Substitutions in an antibody Fv against a Bacillales glycosyl transferase

The target was a glycosyl transferase from Bacillales, possibly a single domain of it, and the binder was an antibody Fv.

Target sequence: MEVRLFYRTQRDLATALNQLVDAYWQEEIKEDELIEGIKSMYEHNQEKLIKNNEFTKVVQQQSGKRRLAIVGKILEKEIG

Starting Fv: VH: QVQLQESGPGLVKPSQTLSLTCSFSGFSLSTPGVAVGWIRQPSGKGLEWLAYIYGDDDKYYNPSLKSRLTISKDTSKNQVSLKITSVTAADTAVYFCARLKSYSFGYWGQGTLVTVSS VL: DIQMTQSTSSLSASVGDRVTITCRASQRVKSYLAWYQQKPGKAVKLLIYYASRLHSGVPSRFSGSGSGTDYTLTISSLQQEDFATYFCQQSYKENGTFGQGTKLEIK

Predicted complex (target, then binder):
């Protein structure tokens, strides 16, 4: 699973995020790969993912609560 | 085996458009997360990235040069092209193409010299 | 824009020496930093990415370290083939700027 550094739009970022989480659920990638990918997506695309301490509206709508629960947990542990 | 090779005009007159082509093998732009980009180096100076493009046509440009740059691709031919308009002597450099993957340019071409001179 | 500064433009050393090359960023780059080696007439080679990860095929005498704004490339025992120019580059922001380069010369 190849993750880009930058995504042009919040929709593109959400699509990539979903693919990464789904690959983890399908056991196509390991937890370390998931954590690294999510960390990179946040660090390079910050306000497209999280704004005012919340996931952006587009990401909430496109990714859904189950994926974002995992993403939020990872970011809380890895980023603080 | 990943290989990239640049081709260009060698000599371009001021105010003209510089056109460069990168031909590559051993990978495809259809692979997610892979881009091809251009970096240049004036004689005796440092490296300056110019632009890169992904297989879905998503493009990134150096903001200091963006108004003069156009990057394009032909995925079926494994080619990426760069155009630089209104060239001056400041555009004289060796031009490299390289594959961007996993945060860095892992494979580069040998470079092609372009001289802007009347 | 993030400016990358390699304060030493040229460095002289002998085979067998331990050499360090420094790179300073004008703001934090969170380890999104790569090191490249350039020799005349040869393709540029990636050595290190993500500050400390060795690229495939790169000899283990090369290592990278650093955090925040200060990063280093270390060659633990200099070999004849290591005389080259070395560049850092940050990939934290879209404008992925390079350092000016450090030329490593034989003493």
């Amino acid at each position: 699973m190849e993750v880009r550094l930058f995504y042009r739009t919040q929709r593109d970022l959400a699509t990539a995020l979903n693919q990464l989480v789904d690959a983890y659920w399908q056991e196509e990638i390991k937890e370390d790969e998931l954590i690294e990918g999510i960390k990179s997506m946040y660090e390079h695309n910050q306000e497209k993912l999280i704004k005012n301490n919340e996931f952006t509206k587009v990401v909430q709508q496109q990714s859904g609560k189950r994926r974002l629960a995992i993403v939020g947990k990872i970011l809380e542990k890895e980023i603080g | 085996q990943v290989q990239l090779q640049e081709s260009g005009p060698g000599l371009v007159k001021p105010s003209q458009t510089l056109s460069l082509t990168c031909s590559f093998s051993g990978f495809s732009l259809s692979t997610p997360g892979v881009a091809v980009g251009w970096i240049r180096q004036p004689s005796g100076k440092g490296l300056e990235w110019l632009a890169y493009i992904y297989g879905d046509d998503d493009k990134y440009y150096n903001p200091s040069l963006k108004s003069r740059l156009t990057i394009s691709k032909d995925t079926s031919k494994n080619q990426v092209s760069l155009k630089i308009t209104s060239v001056t002597a400041a555009d004289t450099a060796v031009y490299f193409c390289a594959r961007l993957k996993s945060y860095s340019f892992g494979y580069w071409g040998q470079g092609t010299l372009v001289t802007v001179s009347s | 824009d993030i400016q990358m500064t390699q304060s030493t433009s040229s460095l002289s050393a002998s085979v067998g020496d331990r050499v360090t090359i420094t790179c300073r960023a004008s703001q934090r780059v969170k380890s999104y930093l790569a090191w490249y080696q350039q020799k005349p007439g040869k393709a540029v080679k990636l050595l290190i990415y993500y500050a400390s990860r060795l690229h495939s095929g790169v000899p283990s005498r090369f290592s990278g370290s650093g955090s925040g704004t200060d990063y280093t490339l270390t060659i633990s025992s200099l070999q004849q083939e290591d005389f080259a120019t070395y560049f850092c580059q940050q990939s934290y922001k879209e404008n992925g700027t390079f350092g000016q380069g450090t030329k490593l010369e034989i003493k």

The site combined an N-terminal loop of the target, including E2, R4, L5, F6 and R8, with helical residues such as E36, K39, S40, E43 and H44. Numbering is sequential along each chain and follows no antibody scheme. Every structure and binding effect described here was predicted by computation, and none was measured. Each variant was compared with the parent sequence, the best design up to that point.

1. The heavy-chain Y52→H + Y103→L variant was predicted to be a far weaker binder than the parent sequence. Heavy-chain Y103 had rested on target L5 and S40 and hydrogen-bonded to target E36, a bond that a leucine side chain cannot make. Heavy-chain Y52 had only grazed target F6. The variant could not be placed reliably, so its contacts were unknown.

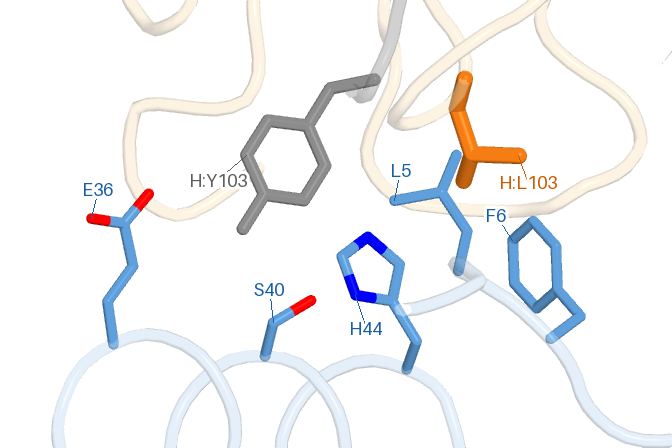
Heavy-chain Y103→L, overlaid on the parent pose near target L5, F6, E36, S40 and H44, with the old side chain gray, the new one orange and target residues blue. These views use one predicted model apiece and draw its polar contacts as dashes; the description keeps to bonds found in a majority of the models.

2. What heavy-chain P32→H + light-chain Y32→N did was sharply reduce predicted binding. Light-chain Y32 had lain against target E43 and H44 and hydrogen-bonded to E43, whereas heavy-chain P32 hardly reached target E2. Losing the tyrosine seemed the likelier cause, although no dependable complex emerged.

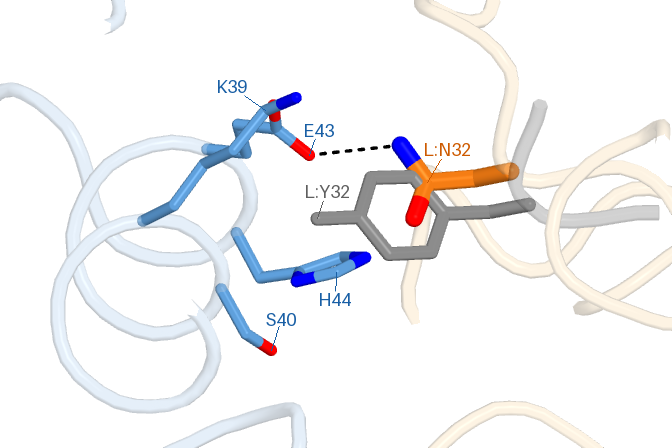
Light-chain Y32→N beside target K39, S40, E43 and H44.

3. Heavy-chain P32→K + light-chain G96→L merited a look because it improved predicted binding. The lysine settled against target E2, plausibly a favorable neighbor for a positive charge. Light-chain position 96 made no lasting target contact before or after, so any contribution from it was presumably indirect. Both substitutions were carried forward.

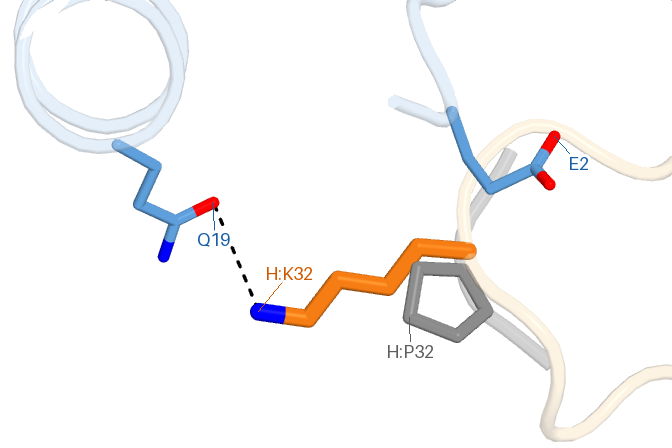
Heavy-chain P32→K beside target E2 and Q19.

4. The light-chain Y32→F + E94→K variant was expected to bind less tightly than the parent sequence. Phenylalanine covered target K39, S40, E43 and H44 but lacked the hydroxyl that had bonded to E43. The lysine still touched target F6, with the charge reversed. Heavy-chain K59 and Y60 also lost hydrogen bonds to the target loop, so the missing hydroxyl was only one possible cause.

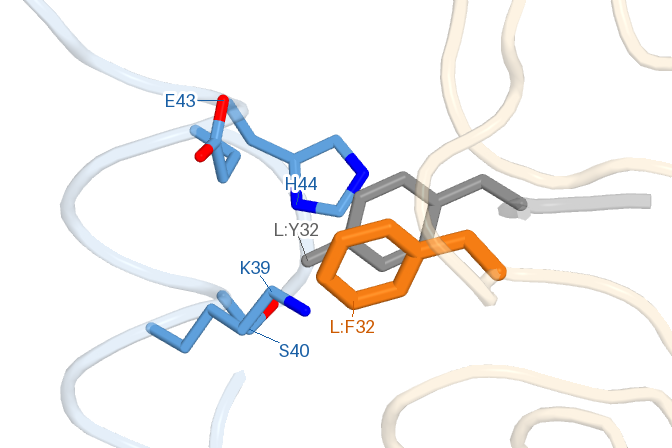
Light-chain Y32→F beside target K39, S40, E43 and H44.

5. Consider heavy-chain Y54→W + light-chain Y32→R. Relative to the parent sequence, predicted affinity was lowered. Tryptophan preserved the packing against target R4. Arginine, despite its complementary charge, did not pair with target E43 and lay against target L5 instead. Heavy-chain Y103 and light-chain R53 lost their bonds to target E36, suggesting a poorer fit along the helix.

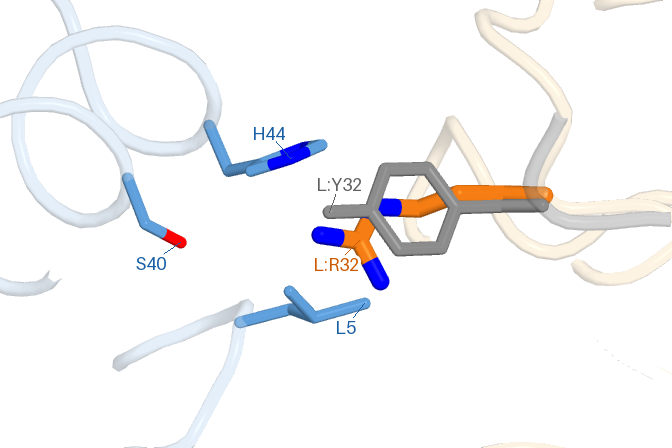
Light-chain Y32→R near target L5, S40 and H44, with the parent overlaid on the new pose.

6. With heavy-chain Y60→R + light-chain S91→D engineered in, the Fv was modelled as a much looser partner. Arginine still touched target F6 but gave up the tyrosine's bond to the F6 backbone and its packing against target R8, a like charge. Aspartate kept the backbone hydrogen bond to target H44 but pressed a charge against nonpolar target L5. Either mismatch could have been costly.

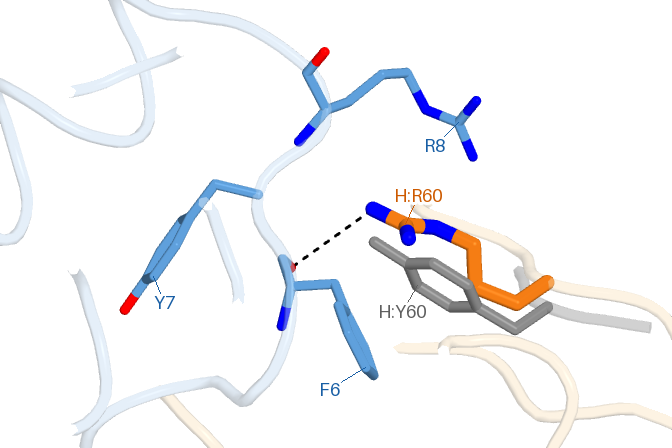
Heavy-chain Y60→R beside target F6, Y7 and R8.

7. The heavy-chain Y52→W + light-chain Y32→R variant was computed to be a far weaker binder. Tryptophan made fuller contact with target F6, but arginine again left target E43 and H44 for L5, and the bonds to target E36 again disappeared. The repetition suggested that arginine drove this rearrangement.

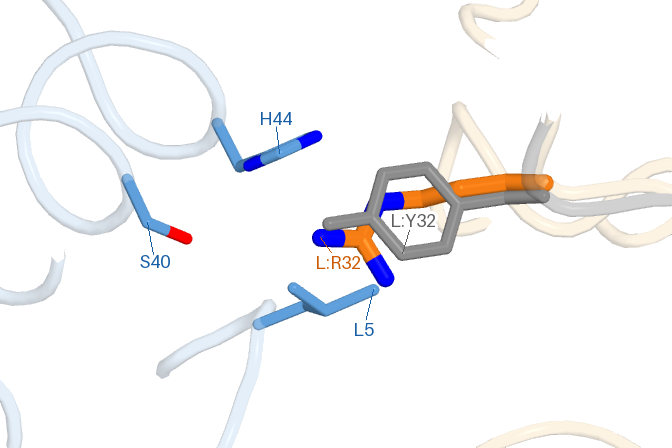
Light-chain Y32→R near target L5, S40 and H44, with the parent overlaid on the new pose.

8. What heavy-chain K101→G + light-chain S91→V did was boost predicted binding. Glycine gave up a salt bridge to target E2, while heavy-chain V34 came to rest against that glutamate. Valine retained the hydrogen bond to target H44, which required only its backbone. Removing the long lysine may have eased the fit, but the contacts did not clearly explain the gain. Both substitutions were kept.

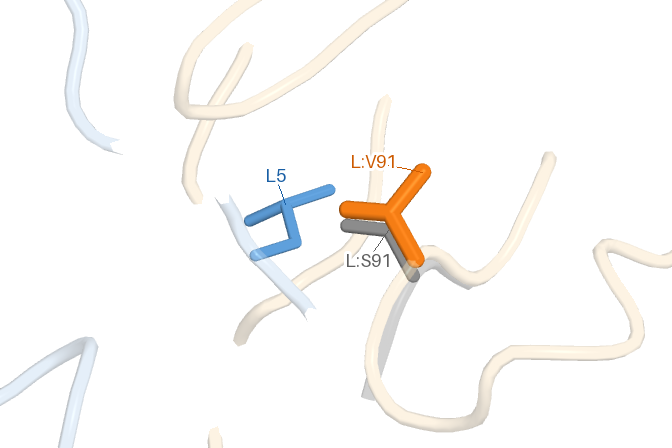
Light-chain S91→V beside target L5.

9. Light-chain Y32→N + V91→H merited a look because it severely impaired predicted binding. Asparagine hydrogen-bonded to target E43 and H44 without replacing the packing of the ring. Histidine kept the backbone bond to target H44 and, like aspartate earlier, brought a polar group against target L5, which may have been unfavorable.

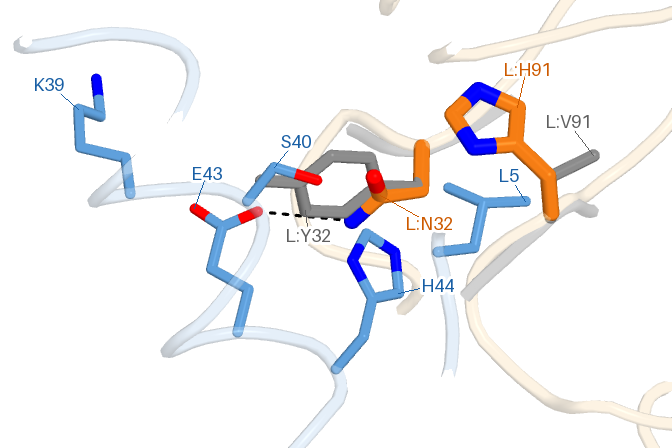
Light-chain Y32→N + V91→H beside target L5, K39, S40, E43 and H44.

10. The heavy-chain K32→P + Y60→W variant was expected to bind more tightly than the parent sequence. Restoring proline removed a hydrogen bond that the lysine had by then formed with target Q19. Tryptophan lost the tyrosine's bonds to target R4 and the F6 backbone but stayed against F6 and R8. Its broader ring may have suited these aromatic and cationic neighbors. Both substitutions entered the parent sequence.

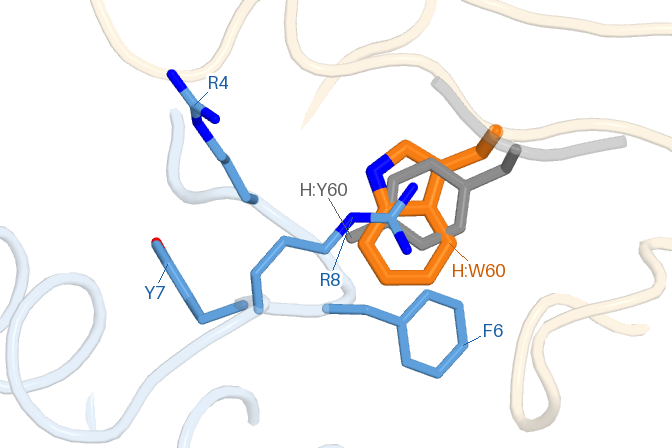
Heavy-chain Y60→W beside target R4, F6, Y7 and R8.

11. Consider heavy-chain W60→D + S102→N. Predicted affinity fell below that of the parent sequence. Aspartate lost the packing against target F6 and only brushed R8. Asparagine kept a backbone bond to target E2 but lacked the serine's side-chain bonds to E2 and the V3 backbone, suggesting that a small hydroxyl fitted better there.

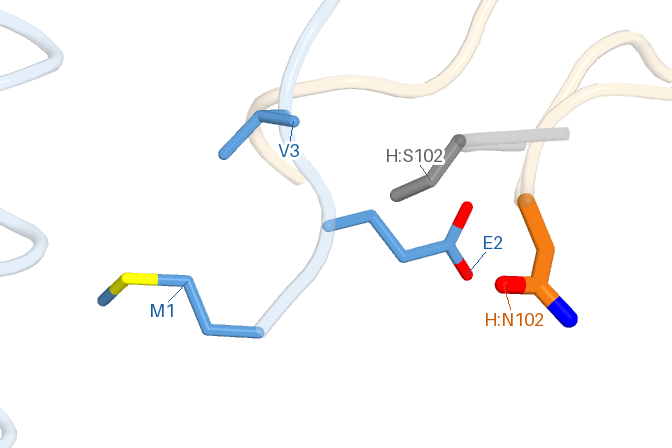
Heavy-chain S102→N beside target M1, E2 and V3.

12. With heavy-chain Y54→G + W60→Y built in, the Fv became a looser partner in the prediction. Glycine removed the ring that had supported target R4, while the tyrosine at heavy-chain position 60 bonded to the target F6 backbone but did not pack against R8. Aromatic faces suit arginine, so uncovering either one may have mattered.

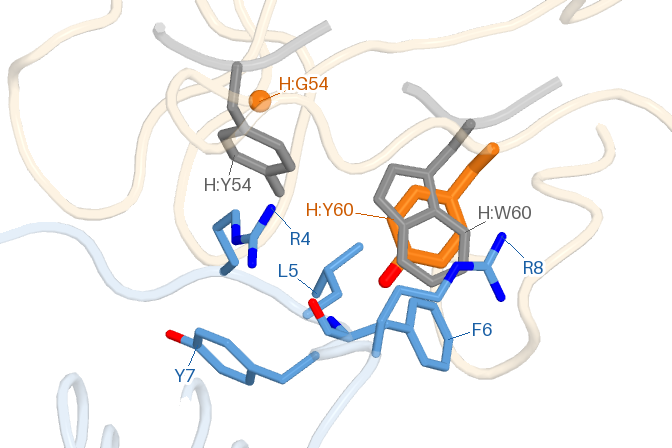
Heavy-chain Y54→G + W60→Y beside target R4, L5, F6, Y7 and R8.

13. The heavy-chain W60→D + light-chain E94→L variant was about equal to the parent sequence in predicted binding. This time aspartate formed a salt bridge with target R8, and leucine offered target F6 a nonpolar neighbor in place of glutamate. These contacts may have offset the missing tryptophan. The parent sequence was retained.

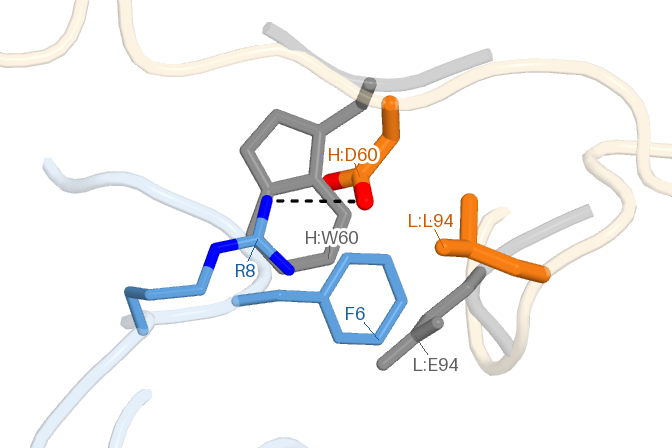
Heavy-chain W60→D + light-chain E94→L beside target F6 and R8.

14. What heavy-chain W60→Y + light-chain Y32→N did was reduce predicted binding. The new tyrosine still lay against target F6 and R8, though with a smaller ring. Asparagine again hydrogen-bonded to target E43 and H44, apparently a poor exchange for aromatic packing across target S40, E43 and H44.

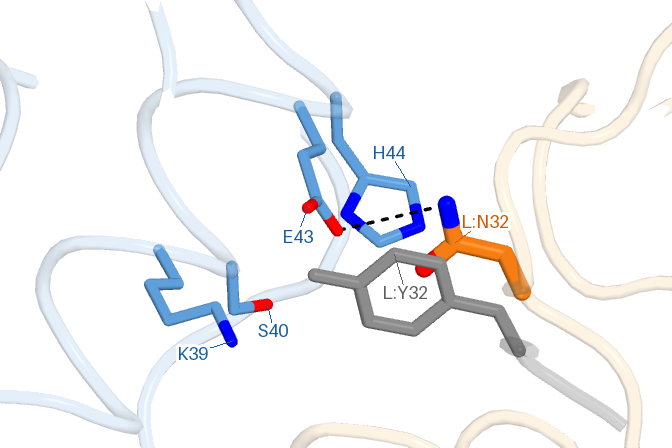
Light-chain Y32→N beside target K39, S40, E43 and H44.

15. Heavy-chain P32→S + light-chain E94→P merited a look because it impaired predicted binding. Serine scarcely touched target E2, and the new proline maintained contact with target F6. Light-chain Y32 slipped off target S40, but the contacts otherwise explained little. Removing one proline and adding another may have altered the loops' preferred shapes.

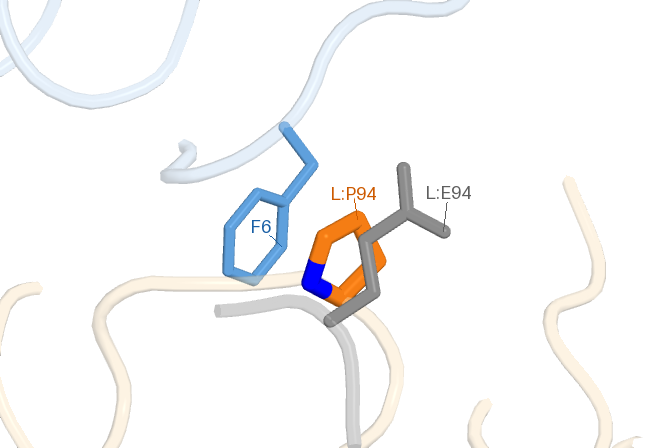
Light-chain E94→P beside target F6.

16. The heavy-chain W60→Q + light-chain Y92→D variant was expected to bind less tightly than the parent sequence. Glutamine held neither target F6 nor R8, and R8 also lost its bonds to heavy-chain D58 and K59. Light-chain Y92 had made only glancing contacts, although an aspartate near target E43 might have added repulsion.

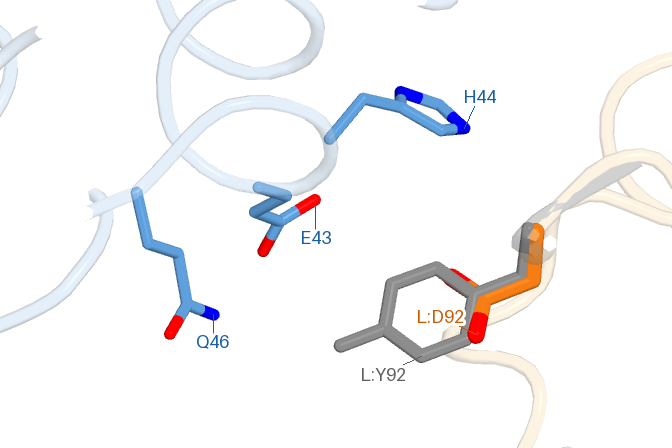
Light-chain Y92→D beside target E43, H44 and Q46.

The best design was variant 10, predicted to bind far better than the starting Fv through a confidently modelled interface. It differed from the start by heavy-chain Y60→W + K101→G and light-chain S91→V + G96→L.

Final Fv: VH: QVQLQESGPGLVKPSQTLSLTCSFSGFSLSTPGVAVGWIRQPSGKGLEWLAYIYGDDDKWYNPSLKSRLTISKDTSKNQVSLKITSVTAADTAVYFCARLGSYSFGYWGQGTLVTVSS VL: DIQMTQSTSSLSASVGDRVTITCRASQRVKSYLAWYQQKPGKAVKLLIYYASRLHSGVPSRFSGSGSGTDYTLTISSLQQEDFATYFCQQVYKENLTFGQGTKLEIK

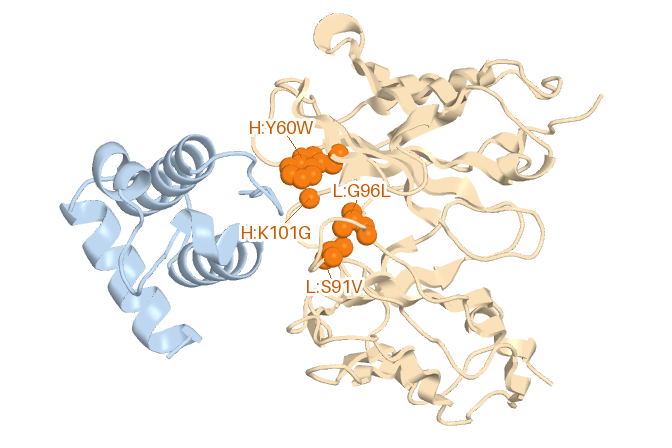
The final complex, with the target pale blue, the binder pale orange and side chains that differ from the start as orange spheres.

Because substitutions came in pairs, preferences at single positions remained inferences. Along the target loop, the predictions favored aromatic rings flanked by acids: heavy-chain Y54 and D56 at target R4, heavy-chain D58 between target R4 and R8, and heavy-chain W60 against target F6 and R8. Aspartate matched that tryptophan only when accompanied by light-chain L94. Near target E2 and V3, they favored small residues, heavy-chain G101 and the hydrogen-bonding S102, with heavy-chain V34 against target E2 and heavy-chain L100 against target L5.

Along the helix, the predictions favored light-chain Y32, which supplied both a ring for target S40, E43 and H44 and a hydroxyl for E43. Light-chain Y50 bonded to target K39, light-chain R53 paired with target E36, and the compact light-chain V91 held target H44 through its backbone. They disfavored variants that replaced light-chain Y32, put aspartate or histidine at light-chain position 91, placed arginine at heavy-chain position 60, or stripped the ring from heavy-chain Y54 or Y103.